Target, a sortase from an unclassified Chloroflexota bacterium: MDTFIENLKNGNAGQVVGVYVEDVLSLRVVQQPSSDAAYVSSVPNTATYFAMVRNITGNTGLLAHNYLAGAYFFNLRSGQSVTLIYGDGTTDEYVVSYAEEFQALSPNSPTSNFVNLGSGETLSSTDLFYRVYSGGTRTTFQTCIAQGNEDSWGRLFVIAPLE

Starting design, a 92-residue minibinder: NEEEEEEEEEIREEREFEGLNFQHVFAAVAALLFAKRRAEDGDEEAKELYKEVKKQIRASVKNARKEEPSLKNKKVKKKIKKMLDEVEDLLD

The two are predicted to dock like this:
Amino acid sequence: MDTFIENLKNGNAGQVVGVYVEDVLSLRVVQQPSSDAAYVSSVPNTATYFAMVRNITGNTGLLAHNYLAGAYFFNLRSGQSVTLIYGDGTTDEYVVSYAEEFQALSPNSPTSNFVNLGSGETLSSTDLFYRVYSGGTRTTFQTCIAQGNEDSWGRLFVIAPLE
Amino acid sequence: NEEEEEEEEEIREEREFEGLNFQHVFAAVAALLFAKRRAEDGDEEAKELYKEVKKQIRASVKNARKEEPSLKNKKVKKKIKKMLDEVEDLLD
């Protein structure tokens, strides 16, 4: 871990630069440019910091493509420690609590409704955003679930409250 | 087979499109609409946040429309255009 932290430091104490979960993932975290609110890095082993989650909820959202670093999000399990690494090398600890999977009812629509695959509940996109990113202090991992030829068929969210 | 090859090409081109991404367009829009609601409810901090989020999404759409003509697959091009049109309608 210490070598991983040293390689990520950039001196910016306010910036998340990495995320680590033992035996599951060690990812660089990059920031979204101000000109692209939906940017997600196409670099392997890299998660993208979701700026709007921070700005609207005060919480942390981490994005990755399901065919790149997002594949690791499916291996996160309840009880695992999540270490957020800041640009000055300091860290915060979160703990994975649960994951939720949703099917997008209109995968190609920006206002798709979603069905919670565990409960069968239907949520609007806004209600889903609030559900997974708001509430108590947390880090939420988000990636897509592909099915067949639809890369955006569904979404995985892994919720890790602050410990 | 030919149908499977076409589907793989569509997924590949969608993944290579660097503009507004299908995986995340919903989240950006949800954030926008959430900020808009708080601003309409009189939250002064949310009014400024809504303006900034709207500006960022508008810039994202503008950048995505510059990239859209480079798309080769007609089905993918049509999907991207429709998504961009829908996002722009929400910014009015």
């Amino acid at each position: 871990m210490d070598t991983f932290i040293e390689n990520l430091k950039n001196g910016n104490a306010g910036q998340v630069v990495g995320v680590y979960v033992e035996d599951v993932l060690s990812l660089r975290v990059v920031q979204q440019p101000s000109s692209d609110a939906a940017y997600v890095s196409s670099v392997p082993n890299t998660a993208t910091y979701f700026a709007m989650v921070r700005n609207i909820t005060g919480n942390t959202g981490l994005l990755a493509h399901n065919y790149l670093a997002g594949a690791y999000f499916f291996n996160l399990r309840s009880g695992q420690s999540v270490t957020l690494i800041y640009g000055d090398g300091t860290t915060d600890e979160y703990v994975v609590s649960y994951a939720e999977e949703f099917q997008a009812l209109s995968p190609n629509s920006p206002t798709s409704n979603f069905v919670n695959l565990g409960s069968g509940e239907t949520l609007s996109s806004t209600d889903l955003f609030y559900r997974v990113y708001s509430g108590g202090t947390r880090t939420t991992f988000q990636t897509c679930i592909a099915q067949g030829n639809e890369d955006s068929w569904g979404r995985l969210f892994v919720i890790a409250p602050l410990e | 087979n030919e149908e499977e090859e076409e589907e793989e090409e569509e997924i590949r081109e969608e993944r290579e499109f660097e503009g507004l991404n299908f995986q995340h367009v919903f989240a950006a829009v949800a954030a926008l609409l959430f900020a808009k609601r708080r601003a309409e409810d009189g939250d002064e901090e949310a009014k400024e946040l809504y303006k900034e989020v709207k500006k960022q999404i508008r810039a994202s759409v503008k950048n995505a429309r510059k990239e859209e003509p480079s798309l080769k697959n007609k089905k993918v091009k049509k999907k991207i255009k429709k998504m961009l049109d829908e996002v722009e309608d929400l910014l009015d």

Binder helices 2 and 3 lay against a largely hydrophobic target surface formed by F50, M52, I56, F129 and Y130, with helix 3 also reaching the S35 loop. The binder loop before helix 2 approached target H65, C144 and R155, helix 1 met Y67, N149 and D151, and helix 4 rested on P110 and T111. All structures and binding effects here were computed, and only experiments could confirm them.

## Variant 1: V29I+K79E+L90Q

Binder V29 sat against target P110 and L90 against T111, while K79 grazed N108 and E150. The variant came out far behind the starting design, the first reference. I29 and Q90 kept their partners, but E79 had none. A polar residue at 90 or an acid near target E150 may have hurt, though the effects could not be separated.

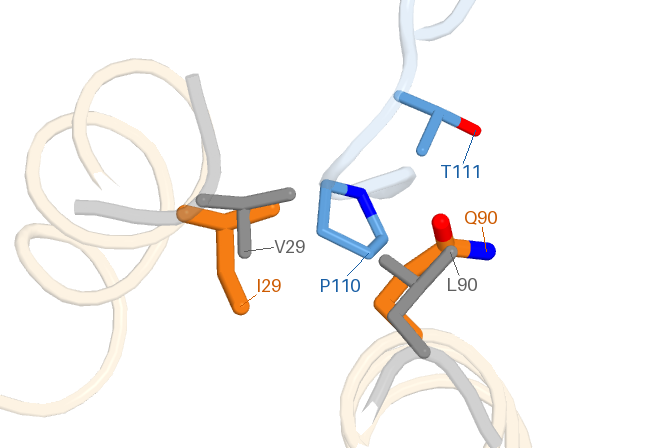
L90Q and V29I beside target P110 and T111, with old side chains gray, new ones orange and target residues blue. Each close-up shows one of several predicted models, with close polar atoms joined by dashes; some don't hold up in repeat predictions, and the text doesn't count them.

## Variant 2: Q23E

Binder Q23 hydrogen-bonded to target H65 and N66, touched C144 and bonded through its backbone to R155. The substitution was predicted to be tolerated, without gain. E23 lost the N66 bond but retained the other partners, suggesting that this polar pocket accepted a similarly shaped acid.

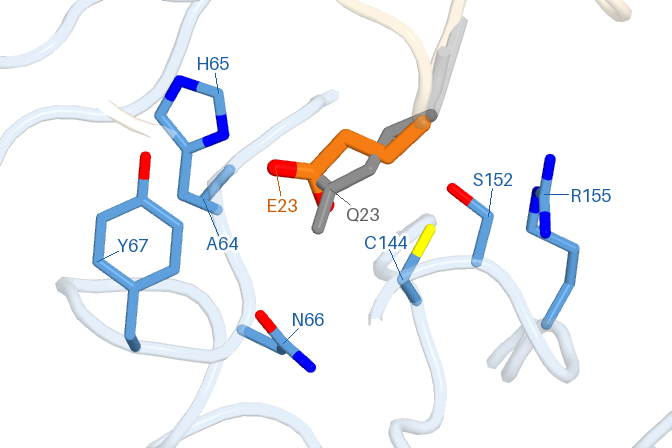
Q23E among target H65, N66, C144 and R155.

## Variant 3: F26S+V53Y+A59K

Binder F26 nestled among target F114, L128, Q142, R155 and F157, V53 touched M52, and A59 touched S35. The modelled interface improved greatly, and this became the reference.

S26 touched target P110 and hydrogen-bonded to R155, Y53 stayed on M52 and added a bond to N55, and K59 stayed on S35. Serine may have suited the partly polar pocket better than a bulky ring, while tyrosine reached further across the target, but no substitution could be credited alone.

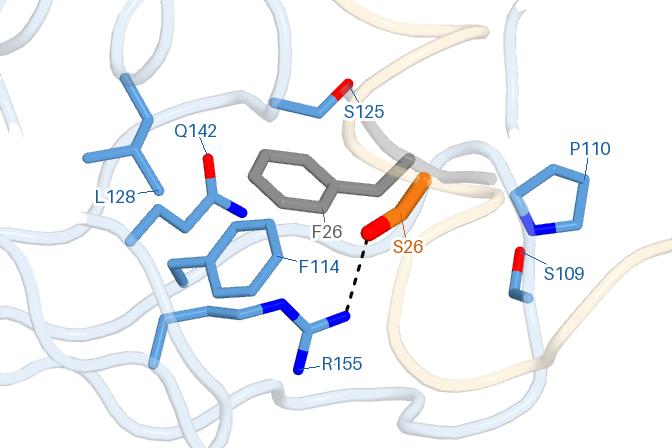
F26S with target P110, F114, L128, Q142 and R155.

## Variant 4: A28V+K47E+K59A

Binder A28 lay on target A38 and K59 on S35, while K47 had no lasting partner. The prediction was essentially unchanged. V28 still met A38, and neither E47 nor A59 held a contact, hinting that the lysine at 59 had contributed little.

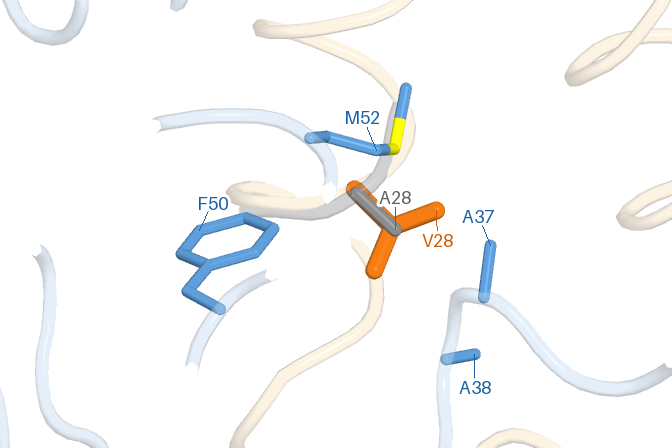
A28V near target A37, A38, F50 and M52.

## Variant 5: E7L+Y53L+Q56E

Binder E7 contacted target N149, Y53 engaged M52 and N55, and Q56 rested on S34. This combination came out behind in the prediction. L7 only brushed N149, L53 kept M52 but lost N55, and E56 stayed on S34. The shorter reach at 53 was one possible cause, as was the new charge at 56.

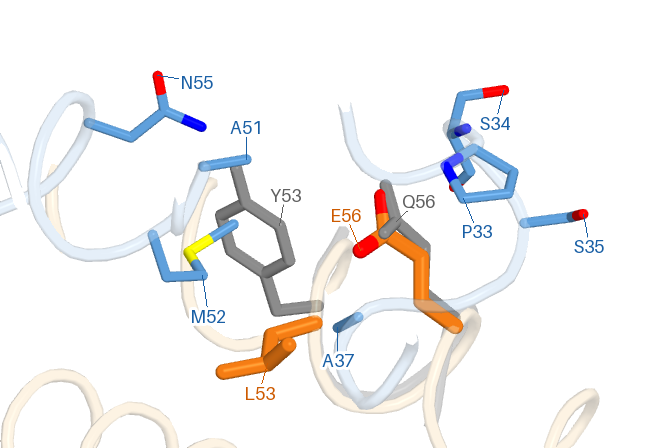
Q56E and Y53L near target S34, M52 and N55.

## Variant 6: F34I

Binder F34 lay against target I56, T126, F129 and Y130. The substitution was predicted to be advantageous and was carried into the new reference.

I34 touched the same residues, so the benefit probably came from fit: a compact, branched side chain may have let helix 2 settle better. Binder H24 also gained target A38 and F50, and N21 bonded to the A38 backbone.

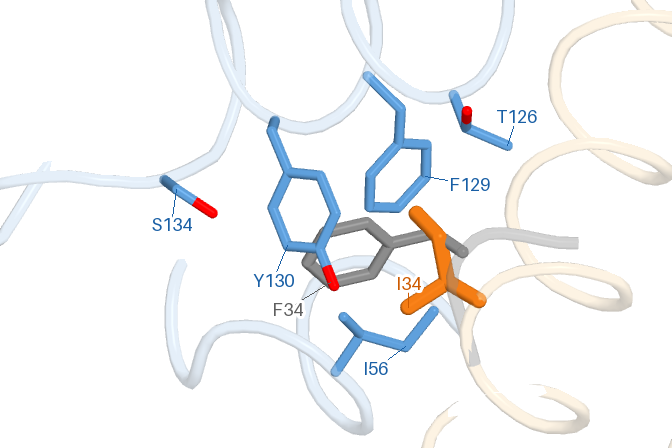
F34I against target I56, T126, F129 and Y130.

## Variant 7: R15Y+Q56N+K79Q

Binder R15 rested on target Y67 and formed a salt bridge with D151, Q56 touched S34, and K79 skimmed N108 and E150. The modelled interface deteriorated sharply. Y15 still met Y67 and hydrogen-bonded to D151, N56 bonded to the S34 backbone, and Q79 grazed N108. Losing the charge pair was a plausible cause, though it was not tested alone.

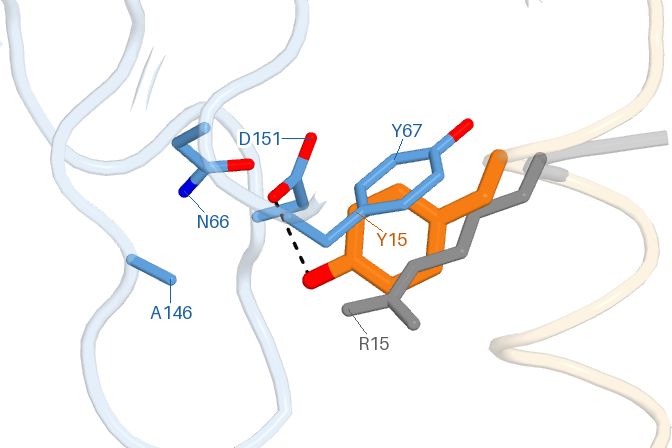
R15Y beside target Y67 and D151.

## Variant 8: A31G+Y53F+I57V

Binder A31 contacted target M52 and F129, Y53 now lay on A37 and M52, and I57 brushed A37. The variant came out level with the reference. G31 and V57 made only glancing contacts, while F53 covered target M52, N55 and I56. The ring at 53 seemed more useful than its hydroxyl, although gains and losses could have cancelled.

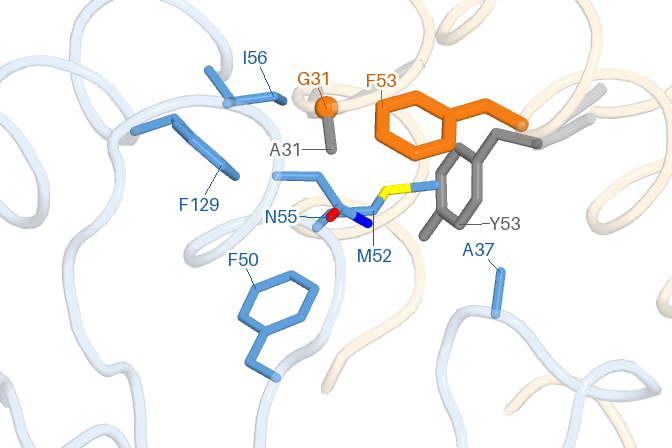
Y53F and A31G near target M52, N55, I56 and F129.

## Variant 9: I34F+I57Y+N63Y

Binder I34 occupied the target's I56, T126, F129 and Y130 patch, I57 grazed A37, and N63 bonded to the S35 backbone. Together the substitutions were predicted to be damaging. F34 kept the same partners and Y57 leaned on A37, but Y63 lost contact. Undoing F34I probably contributed, and the missing hydrogen bond may have too.

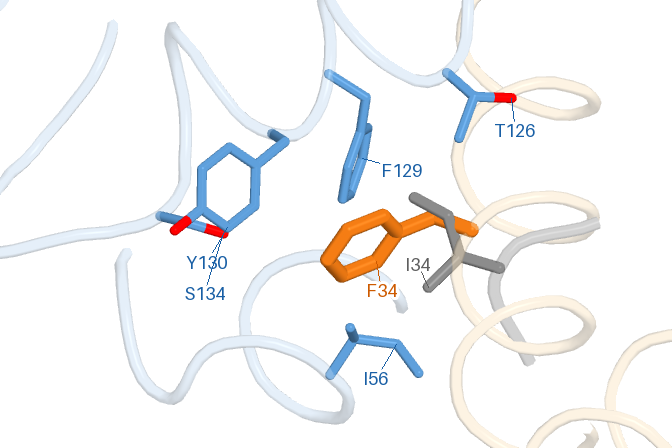
I34F against target I56, T126, F129 and Y130.

## Variant 10: K79R

Binder K79 had only marginal contact with target N108 and E150. The modelled interface neither improved nor deteriorated. R79 hydrogen-bonded to N108, but a bond at the rim may gain little over one to water.

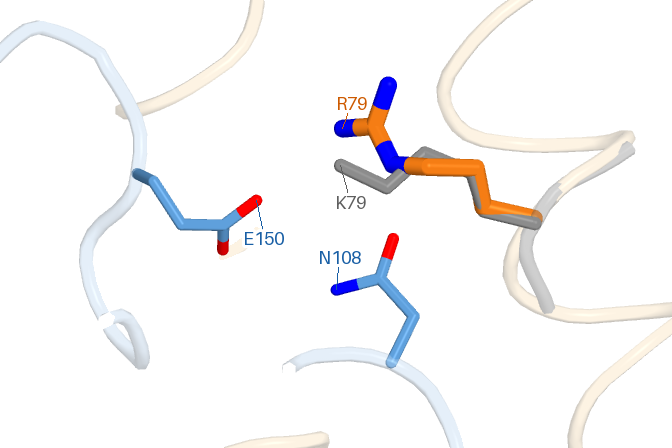
K79R near target N108 and E150.

## Variant 11: E10Q

Binder E10 just reached target N149. Removing its charge was predicted to be neutral. Q10 had no persistent partner, consistent with a peripheral position.

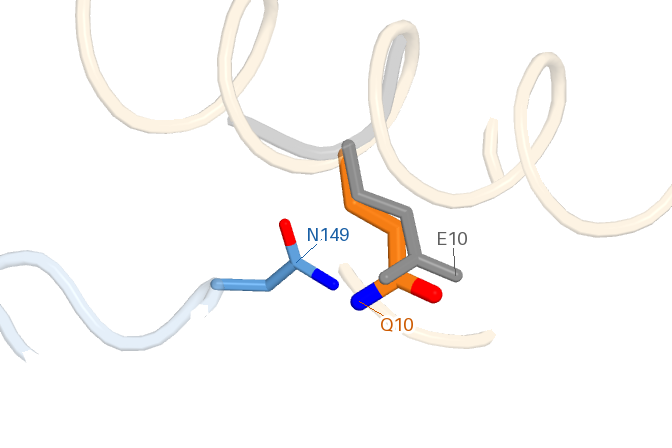
E10Q near target N149.

## Variant 12: I34Y

Binder I34 sat among target I56, T126, F129 and Y130. Tyrosine came out behind in the prediction. It reached the same residues, but binder H24 lost target F50 and L63, and N21 lost its bond to A38. As with phenylalanine, a ring here probably altered how helix 2 and the preceding loop were seated.

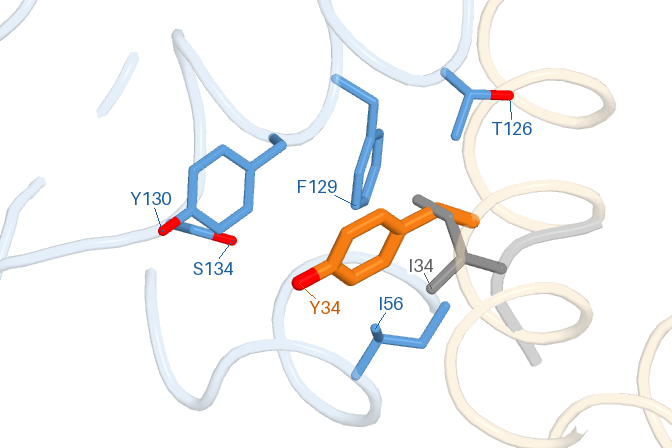
I34Y against target I56, T126, F129 and Y130.

## Variant 13: L90D

Binder L90 rested on target T111. The modelled interface deteriorated with this substitution. D90 hardly reached P110 or T111, so a short, charged side chain apparently could not replace leucine's nonpolar contact.

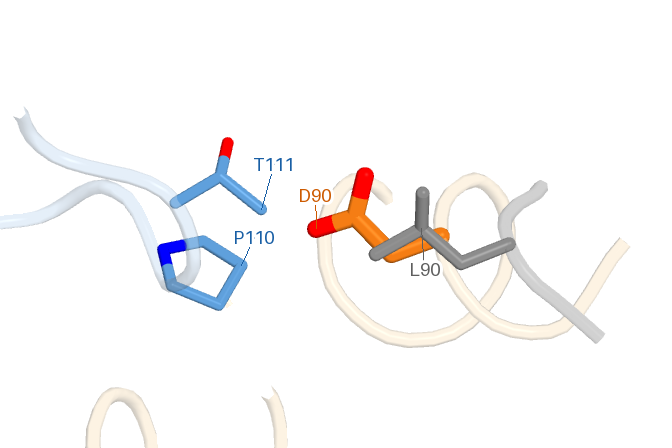
L90D beside target P110 and T111.

## Variant 14: N21L+H24F+Y53F

Binder N21 bonded to the target A38 backbone, H24 bonded to Q32 and touched A38, V40, F50 and L63, and Y53 lay on A37 and M52. The variant fell behind in the prediction. L21 lost contact, F24 gave up Q32 and F50, and F53 covered M52, N55 and I56. Since Y53F had been tolerated in variant 8, the loop's lost hydrogen bonds were the likelier cause.

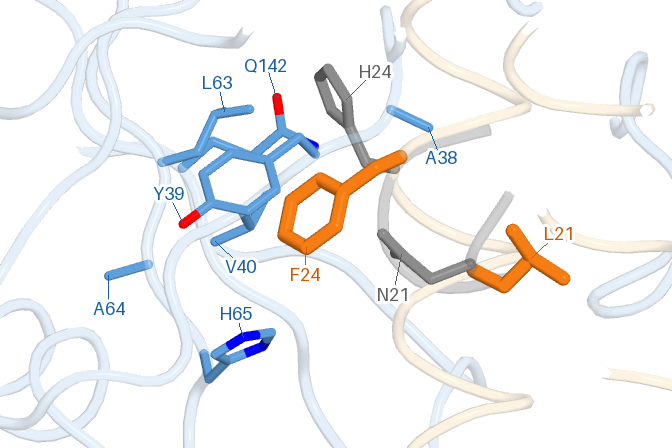
H24F and N21L near target A38, V40, L63 and H65.

## Variant 15: I11E+A35V+K59G

Binder I11 contacted target N149, A35 grazed M52, and K59 touched S35. The combination was predicted to be damaging. E11 let go of N149, as did binder E7, while V35 reached target I56 and G59 only brushed S35. Helix 1 may have lost a foothold, and glycine may have destabilized helix 3.

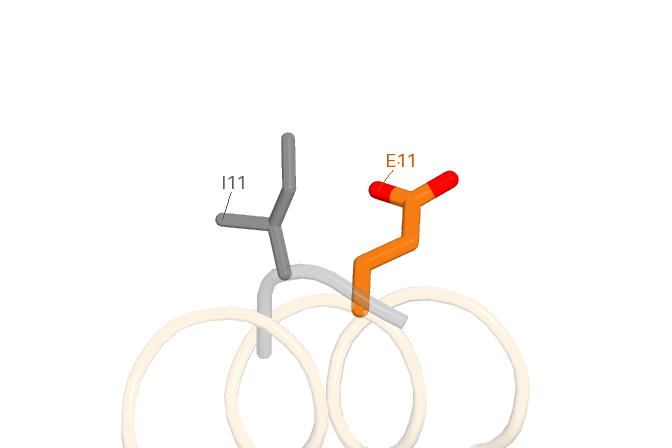
I11E, with the old binder laid onto the new pose and no target residue close enough to draw.

## Variant 16: R15A+L49K+L90F

Binder R15 engaged target Y67 and D151, L49 lay on M52 and N55, and L90 on T111. The variant came out far behind in the prediction. A15 stayed against Y67 and D151 without a salt bridge, K49 left M52 and bonded to the N55 backbone, and F90 remained on T111. The lost charge pair echoed variant 7, but either leucine substitution could have shared the blame.

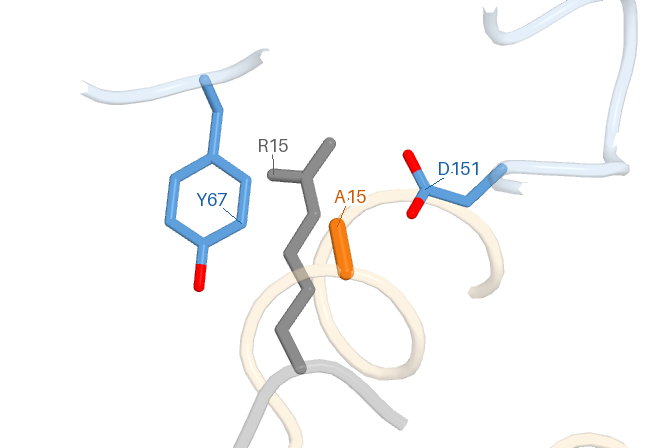
R15A beside target Y67 and D151.

## Variant 17: V87I

Binder V87 touched target P110. Isoleucine was predicted to be tolerated, with no advantage. It kept that contact, so the extra carbon apparently had room but little more to cover.

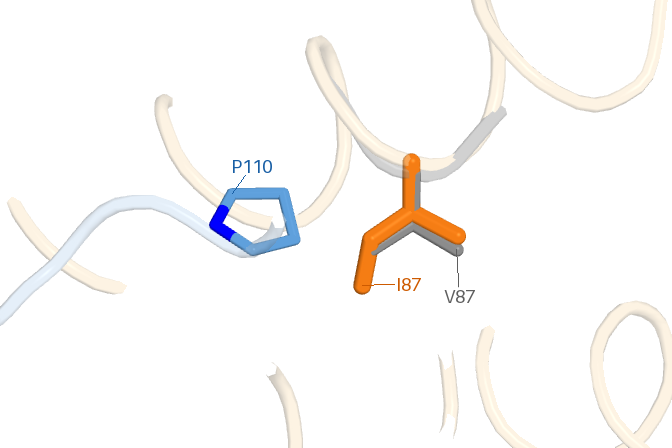
V87I beside target P110.

## Variant 18: G19Q

Binder loop residue G19 skimmed target D36. The modelled interface deteriorated. Q19 found no stable partner, and binder E7 and I11 both lost target N149. Glycine may have permitted a backbone turn that positioned helix 1.

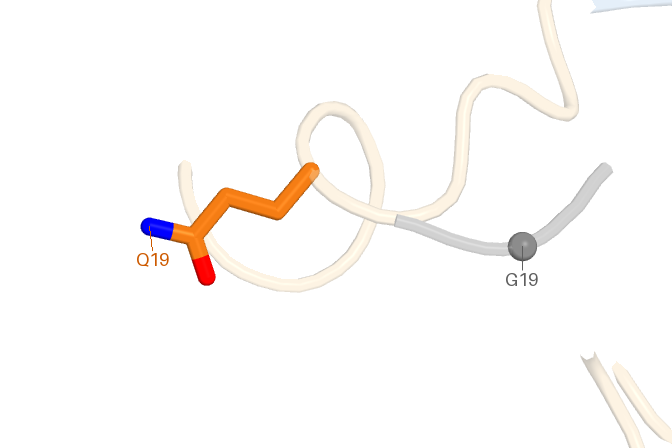
G19Q, with the old binder laid onto the new pose and no target residue close enough to draw.

## The resulting design and the target's preferences

The best design was variant 6, carrying F26S+F34I+V53Y+A59K. It came out far ahead of the start, with a confidently predicted interface.

Final sequence: NEEEEEEEEEIREEREFEGLNFQHVSAAVAALLIAKRRAEDGDEEAKELYKEYKKQIRKSVKNARKEEPSLKNKKVKKKIKKMLDEVEDLLD

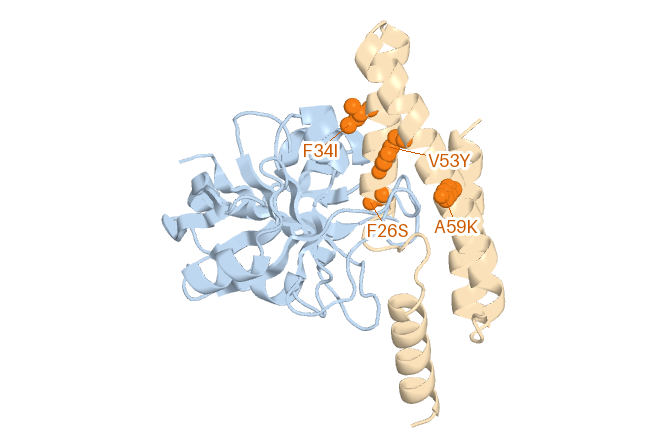
The final complex, with the target pale blue, the binder pale orange and side chains that differ from the start as orange spheres.

The clearest predicted preferences came from single substitutions. At binder position 34, against target I56, T126, F129 and Y130, the predictions favored isoleucine over aromatic rings. They also favored leucine over aspartate at 90, on target T111, and glycine over glutamine at 19.

On the weaker evidence of combined substitutions, they favored serine at binder 26 near target P110 and R155, an aromatic ring at 53 over M52, and arginine at 15 opposite D151. They also favored hydrogen-bonding side chains at binder 21, 24 and 63, and nonpolar ones at 11 and 49. Conservative changes at 10, 23, 79 and 87 made little difference. The changes to avoid, by these predictions, were a ring at 34, an acid at 90, replacing the loop glycine, and probably giving up the salt bridge or the loop's hydrogen bonds.